# Mutating a minibinder against Heliconius charithonia odorant binding protein 23

The target was odorant binding protein 23 from Heliconius charithonia.

Target sequence: MRVLWCLFLVTLATVYAGNVKVEYVDIPNEYIPAIEKASSECVKKLNLEEEQITLQRFLNWELSDSPNTHKYIYCLGHDSGYFAEDGTILKDKVLAIMGKYRDRVDGVIDECNKVKYDNKHEEVYRKEVCFRDLSGLYFRL

Starting minibinder sequence: QPPPNMTREEAEEDIRKVKRRLRQVMQSLEKAEQKLQAGQGDPQELREEIRILRQRIQIYMQRLREAEAQLAQ

The predicted pose of the binder on its target:
């Protein structure tokens, strides 16, 4: 009985996480150069390995959950203009690039802004995870 | 986890979009290479731009291969 209860909870968690419609979203061409530049500058100023930490690997969710990943994502998010220095998602900046997904992500941004961690680098990383999981959106170059 | 499902129509549209983006990036790369050869602008910034554009070309080529493989199924 107790073992079945644990299996039931694990199954519910996976089904619940899989109920959001998953979609690719192409980043509009006009925004790509600025994001690429911010990514390159963040890798350089944080002394990160260019082969290990890249914009493409971040967008594909291929980066490990590590302090260097957290530093990179914080730097990228802030320097690209989507996060404030304190780790707050800048809602109007994000909504401006969402197009037809605006109504879908409006509440997601508010919910993900409730994510709080003592470490701001980890907090921004966890907000990105929250946004992916609740919106189902995967951004592409 | 990456999105698992793309319809045939979505894959065909993705191929068209990526081919368009690939053409645009290749044009930008040619322009940056011409500026570097002509001694125009900051050569260190141009070499970094060229490196980034070449990386994006590889990304788009891989995305095309994956979309075409999906259609072949």
């Amino acid at each position: 009985m107790r073992v079945l209860w644990c299996l039931f909870l694990v199954t519910l968690a996976t089904v619940y996480a899989g109920n959001v419609k998953v979609e690719y979203v192409d980043i509009p061409n006009e925004y790509i150069p600025a994001i690429e530049k911010a990514s390159s500058e963040c890798v350089k100023k944080l002394n990160l390995e260019e082969e290990q930490i890249t914009l493409q690997r971040f967008l594909n969710w291929e980066l490990s959950d590590s302090p260097n990943t957290h530093k990179y994502i914080y730097c990228l998010g802030h320097d690209s203009g989507y996060f404030a220095e304190d780790g707050t998602i800048l809602k109007d900046k994000v909504l401006a690039i969402m197009g037809k997904y605006r109504d879908r992500v409006d509440g997601v941004i508010d919910e993900c802004n409730k994510v709080k961690y003592d470490n701001k680098h980890e907090e921004v990383y966890r907000k990105e995870v929250c946004f992916r999981d609740l919106s189902g959106l995967y951004f592409r170059l | 986890q990456p999105p698992p499902n793309m319809t045939r129509e979505e894959a065909e549209e993705d191929i068209r979009k990526v081919k368009r983006r690939l053409r645009q990036v290749m044009q930008s790369l040619e322009k940056a290479e011409q500026k570097l050869q002509a001694g125009q602008g900051d050569p260190q910034e141009l070499r970094e731009e060229i490196r980034i554009l070449r990386q994006r070309i590889q990304i788009y080529m891989q995305r095309l291969r994956e979309a075409e493989a999906q259609l072949a199924q």

Every structure and outcome described here was predicted by computation, and none was measured.

## I59→V and R63→N

The first mutant combined I59→V and R63→N in the binder's second helix, and it ranked far lower than the starting design. I59 had rested against target Q56. R63 had formed a salt bridge with target D26, lain against target R140 despite their shared charge, and hydrogen-bonded to the backbone of target L141. Asparagine has neither the reach nor the charge of arginine, a plausible cause, but the mutant could not be placed reliably on the target and the two mutations were not separated.

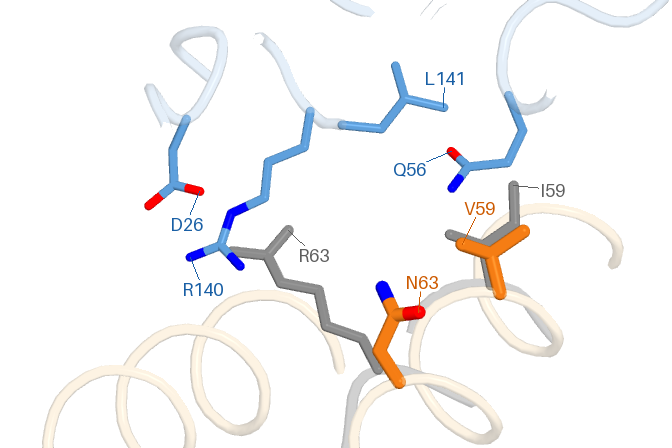
R63→N and I59→V beside target D26, Q56, R140 and L141, with old side chains in gray, new ones in orange and target residues in blue. Only one of the repeated predictions is pictured each time, with dashes for its possible hydrogen bonds; the description keeps to bonds found in a majority of the models.

## P2→V and R21→I

With P2→V in the N-terminal loop and R21→I in the first helix, the design ranked far below the start. P2 had only grazed target Y138, whereas R21 had donated hydrogen bonds to target N29 and the backbone of target I27 and L141. An isoleucine side chain can make none of these. That made position 21 the likelier cause, although there was no trustworthy model of the complex to confirm it.

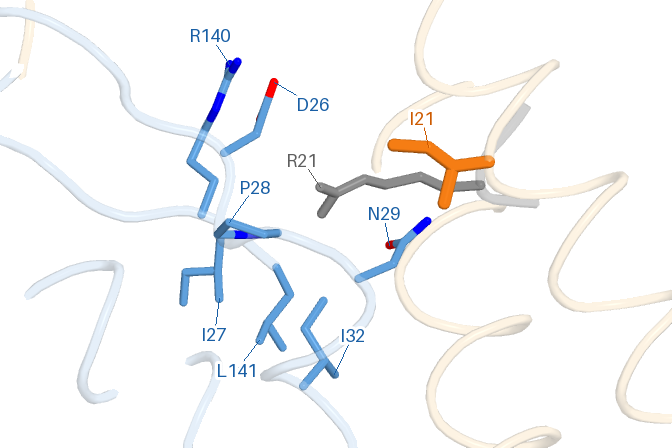
R21→I and the surrounding target residues, including I27, N29 and L141.

## K17→R

K17→R, alone in the first helix, ranked lower than the starting design. Arginine kept the lysine's salt bridge with target D26 but also came close to the positive charge of target R140. Elsewhere, binder Q1, R21 and E48 lost hydrogen bonds to target Y138, N29 and S40 respectively, while binder R56 gained one to N29. These scattered losses may have mattered more than the local change.

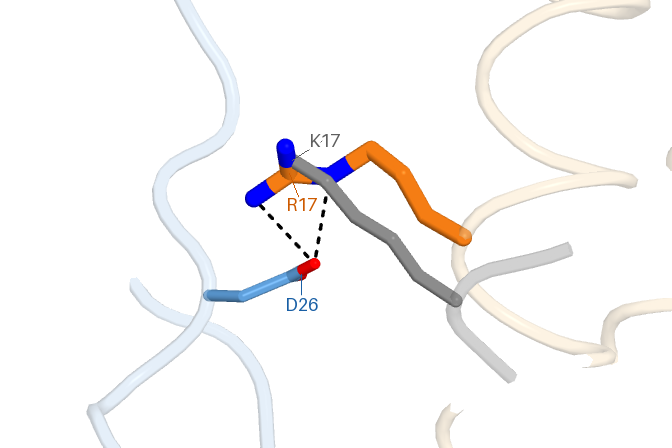
K17→R next to target D26.

## R56→H and I59→A

Two second-helix mutations, R56→H and I59→A, together ranked far lower than the start. Binder R56 had lain across target I32 and E36 and formed a salt bridge with the glutamate, while I59 had touched target Q56. No dependable binding mode emerged for the mutant. Both replacements are shorter, and histidine is mostly neutral, so the pair probably gave up packing as well as charge complementarity.

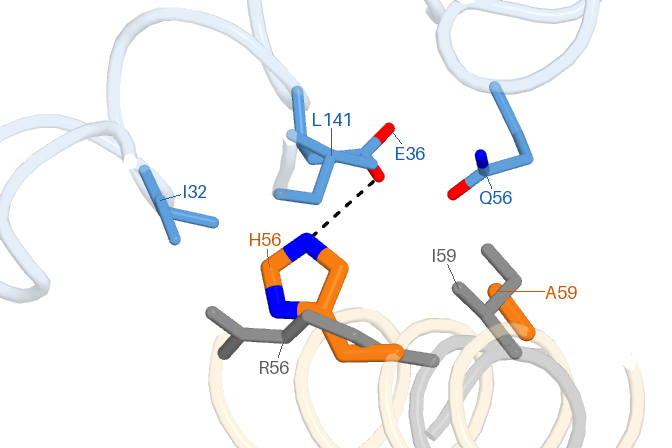
R56→H and I59→A with target I32, E36, Q56 and L141.

## I52→L

The single mutation I52→L in the second helix ranked higher than the start, and this mutant became the current lead. Leucine sat against target E36 just as isoleucine had, and the neighbouring binder residue R51 gained a hydrogen bond to target S40. Leucine generally suits a helix better than the β-branched isoleucine, and its different shape may have let this turn settle more comfortably against the target helix.

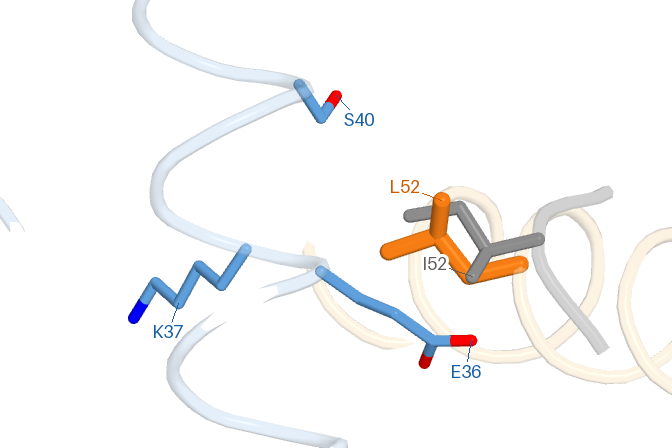
I52→L facing target E36, K37 and S40.

## R21→K and I59→R

Adding R21→K in the first helix and I59→R in the second gave a mutant that ranked far lower than the current lead. K21 kept the hydrogen bond to the backbone of target I27, lost the one to L141, and picked up packing with target D26 and a hydrogen bond to N29. R59 still lay against target Q56 and now hydrogen-bonded to it, and binder R56 also bonded to target N29.

Against these gains, binder P4 and M6 came away from target V22 and Y24, and binder K17 lost its salt bridge with D26. The new polar contacts apparently did not make up for that wider disturbance.

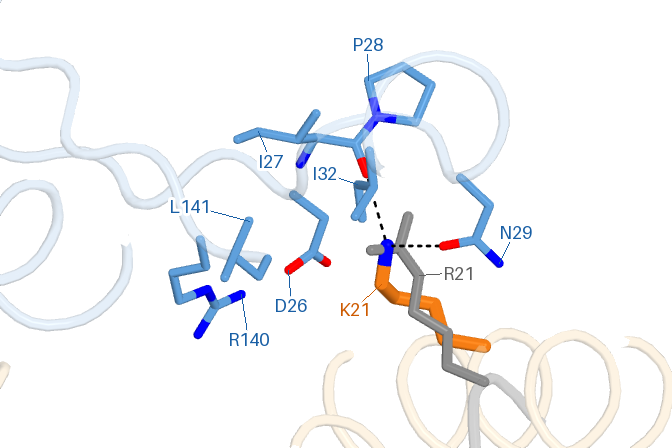
R21→K among target residues including D26, I27, N29 and L141.

## E48→L and R63→E

The second-helix pair E48→L and R63→E ranked far below the current lead. E48 had hydrogen-bonded to target S40, which a leucine side chain cannot do. R63 had engaged target D26, R140 and the L141 backbone, and a glutamate there would face D26 with a like charge and have no hydrogen bond to donate. Either loss could have been responsible, and the predicted complex was too uncertain to tell them apart.

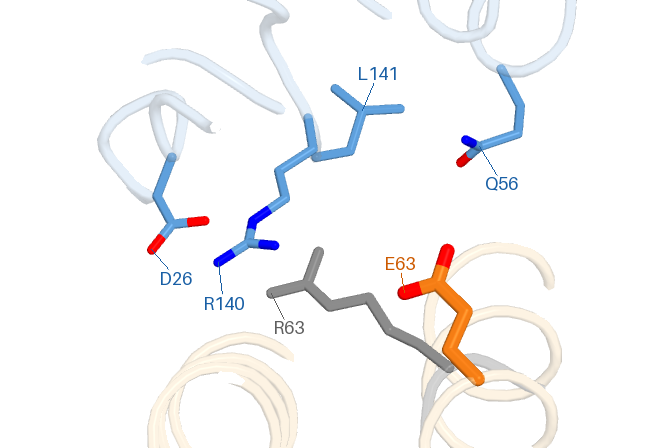
R63→E near target D26, Q56, R140 and L141.

## Q1→P and R21→K

Q1→P at the N terminus, together with R21→K in the first helix, ranked higher, and both were carried into the current lead. Q1 had hardly reached target Y138, but P1 nestled against target Y24, N60 and Y138. Binder P2 gained packing with target V22 and Y138 and a backbone hydrogen bond to Y24, while binder P3 and M6 left Y24 and P4 left V22. K21 traded the arginine's bonds to the target backbone for contact with D26 and a hydrogen bond to N29.

The rearranged loop offered an attractive explanation, though neither mutation was tested alone. Since lysine at 21 was acceptable here, I59→R became the stronger suspect in the earlier mutant that shared it.

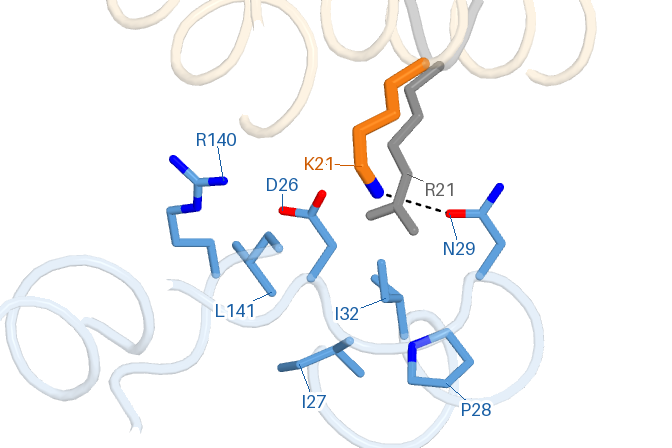
R21→K with nearby target residues, among them D26, I27, N29 and L141.

## P4→N and D14→E

A mutant carrying P4→N in the loop and D14→E in the first helix ranked higher and took over as the current lead. N4 lay against target Y24, as the proline had in the preceding lead. D14 had paired with target R140 while sitting close to the negative charge of target D26, and E14 kept the salt bridge without that close approach. Binder R63 regained its hydrogen bond to the target L141 backbone, and P1 lost contact with target Y138. Relief of charge repulsion was a reasonable reading, but P4→N may also have contributed.

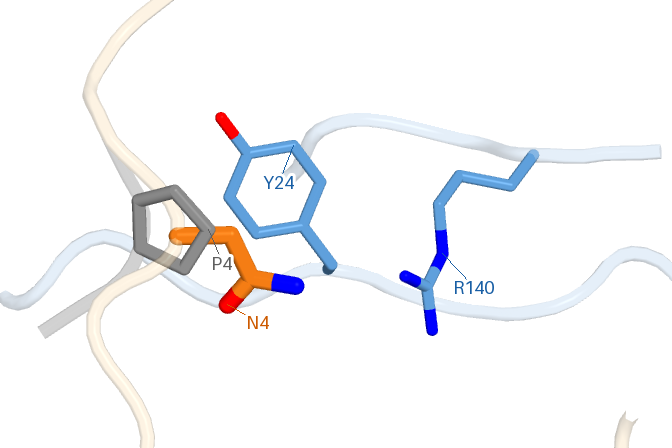
P4→N with target Y24 and R140.

## K21→F and R56→Y

Placing an aromatic residue on each helix, with K21→F and R56→Y, left the design ranked far lower than the current lead. K21 had touched target D26 and hydrogen-bonded to N29. R56 had covered target I32, E36 and L141 and paired with the charge of E36. The mutant had no convincing docked arrangement, possibly because two flexible, positive side chains near target carboxylates had become bulky neutral rings.

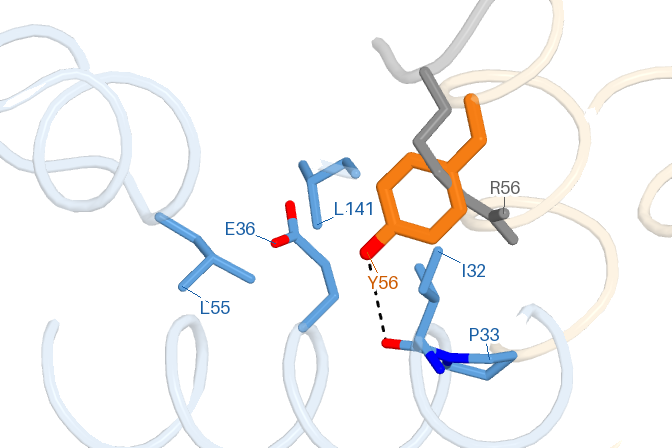
R56→Y amid target I32, P33, E36, L55 and L141.

## K21→Y and R56→Y

The related combination of K21→Y and R56→Y also ranked far lower. Y21 hydrogen-bonded to target D26 but lacked the lysine's bond to N29. Y56 preserved the packing with target I32, E36 and L141, with a hydrogen bond to E36 replacing the salt bridge, and binder E48 lost its bond to target S40. So large a drop with that packing intact suggested that charge mattered at one or both mutated positions.

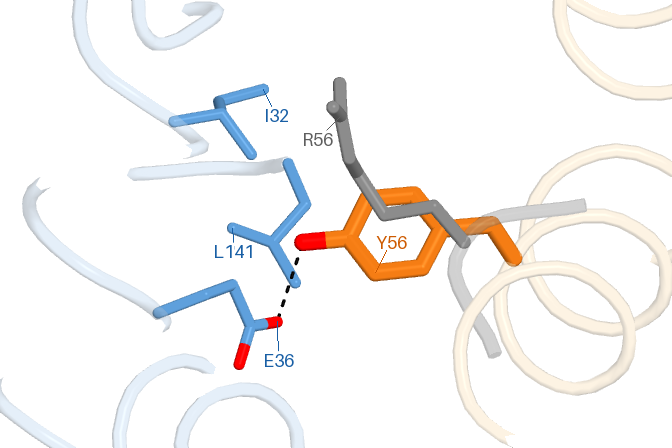
R56→Y against target I32, E36 and L141.

## K19→R and R54→K

K19→R in the first helix and R54→K in the second left the ranking essentially unchanged, and they were not kept. Neither position made a persistent contact with the target before or after. Both swaps also preserved the positive charge, so there was presumably little for the interface to respond to.

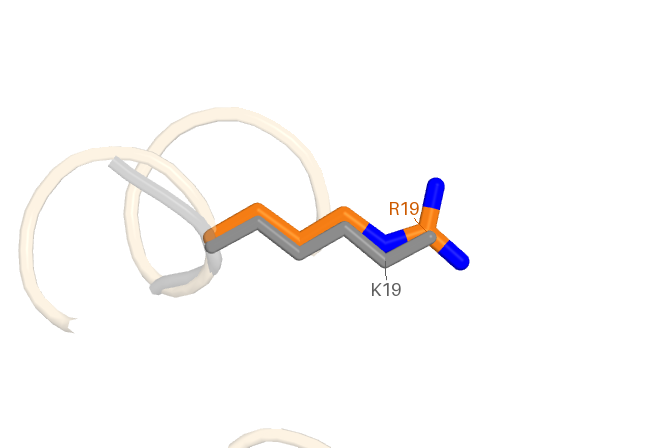
K19→R, with no target residue near enough to be drawn.

## P1→K and I59→L

The mutant with P1→K at the tip of the loop and I59→L in the second helix ranked lower than the current lead. K1 retained the proline's contact with target N60, added a hydrogen bond to it and also reached target Y24. L59 met target Q56 as isoleucine had. The contacts did not explain the decline.

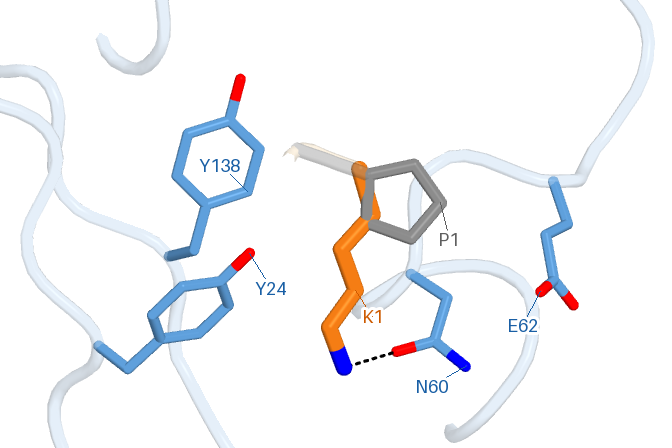
P1→K near target Y24, N60, E62 and Y138.

## R56→E

On its own, R56→E in the second helix ranked far lower than the current lead. The arginine had combined a salt bridge to target E36 with packing across I32, E36 and L141, and without it the prediction did not settle on a credible complex. Glutamate is shorter and would be expected to repel E36. This mutant isolated position 56 as important, in keeping with the double mutants that had put histidine or tyrosine there.

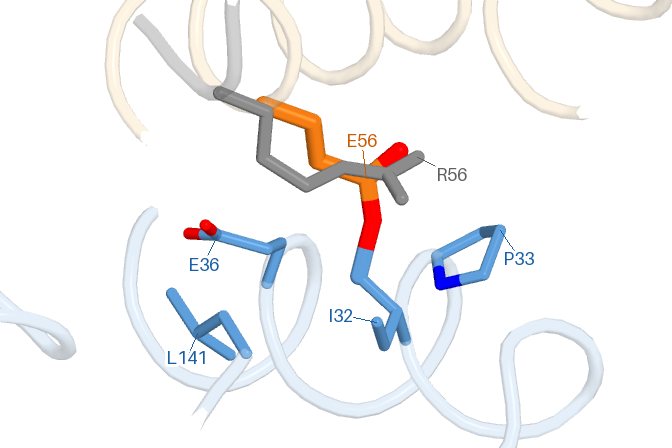
R56→E beside target I32, P33, E36 and L141.

## E14→K and I59→S

E14→K in the first helix was paired with I59→S in the second, and the result ranked far below the current lead. E14 had formed a salt bridge with target R140, which lysine would tend to repel, and serine offers little of the surface that I59 had laid against target Q56. Both explanations remained inferences, since the mutant's position on the target was unresolved.

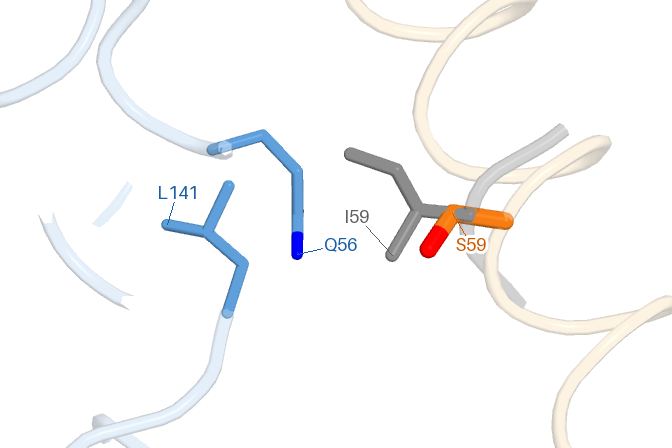
I59→S with target Q56 and L141.

## I59→V and Y60→H

Changing two second-helix neighbours, I59→V and Y60→H, produced a far lower ranking. V59 still made contact with target Q56. Binder Y60 had both leaned on target L141 and hydrogen-bonded to its backbone, whereas H60 scarcely reached that residue. The visible loss was therefore at position 60, where histidine was probably too short, although a cost from the smaller valine could not be excluded.

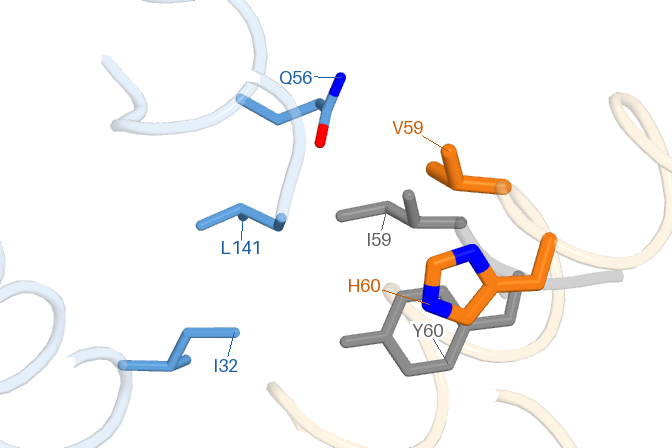
I59→V and Y60→H alongside target I32, Q56 and L141.

## K17→R in the current lead

Tried again in this later background, K17→R ranked about level with the current lead and was not adopted. Arginine kept the salt bridge with target D26 but not the lysine's packing against it, and binder K21 gained its own salt bridge to D26. This time the lysine had already been close to target R140, so arginine introduced no new like-charge pair. That may be why the same mutation had cost more in the starting design.

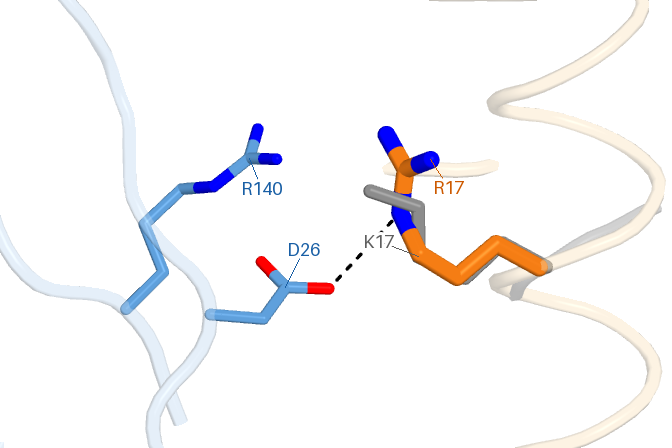
K17→R with target D26 and R140.

## E14→R and E48→A

With E14→R in the first helix and E48→A in the second, the mutant ranked far lower than the current lead. R14 exchanged the salt bridge with target R140 for one with target D26, while remaining near the positive R140. Binder K17 and R63 both lost their bridges to D26, as though R14 had displaced them, and K17 also moved away from R140. A48 made no lasting contact, whereas E48 had engaged target S40 and K44. Either set of losses could have driven the drop.

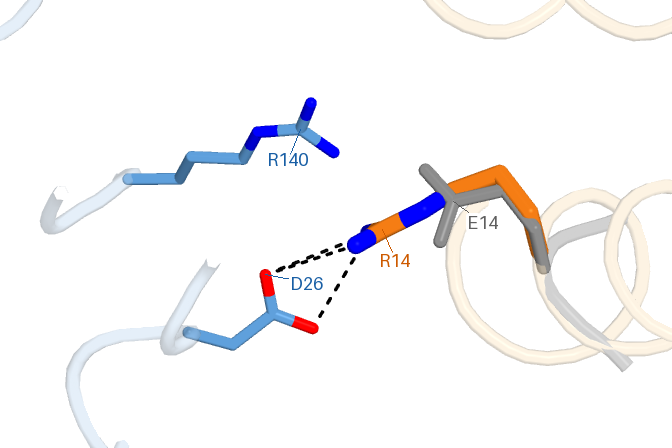
E14→R near target D26 and R140.

## The final design and what the target wants

The best design carried Q1→P, P4→N, D14→E, R21→K and I52→L. It ranked far higher than the start, and its interface was predicted with confidence.

Final sequence: PPPNNMTREEAEEEIRKVKRKLRQVMQSLEKAEQKLQAGQGDPQELREEIRLLRQRIQIYMQRLREAEAQLAQ

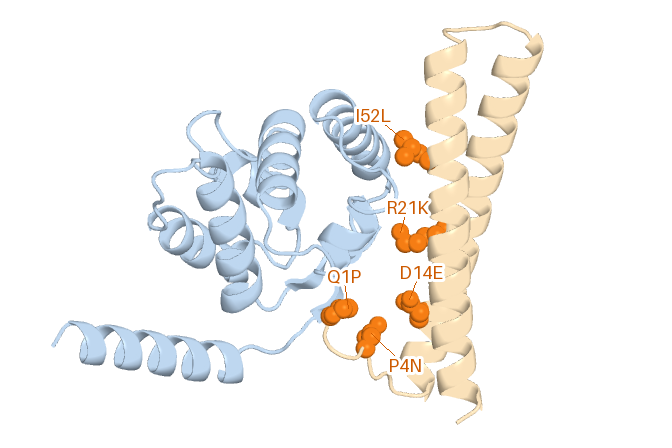
The whole final complex, with the target in pale blue, the binder in pale orange and side chains that differ from the start as orange spheres.

The predictions favored a binder that matched the adjacent, opposite charges of target D26 and R140. Binder E14 paired with R140, while K17 and R63 paired with D26. Nearby, binder K21 and Q24 supplied hydrogen bonds to target N29.

On the second helix, the clearest preference was for arginine at 56, long enough to cover target I32 and L141 and charged to complement E36. Binder Y60 and R63 offered far-reaching hydrogen-bond donors to the target L141 backbone, and binder E48 and R51 met the opposite charges of target K44 and E50. Leucine was preferred to isoleucine at 52. Isoleucine remained the safest choice at 59, against target Q56, though it was never mutated alone. In the loop, the favored arrangement laid P1, P2 and N4 over target V22, Y24, N60 and Y138.

The predictions argued against reversing the charge at binder position 56. On the less direct evidence of double mutants, they also disfavored charge reversals at 14 and 63, hydrophobic or aromatic residues at 21, removal of the carboxylate at 48, and shorter side chains at 59, 60 and 63. Extra contacts did not by themselves raise the ranking, and the favored designs adjusted the fit while keeping the main charge pairs in place.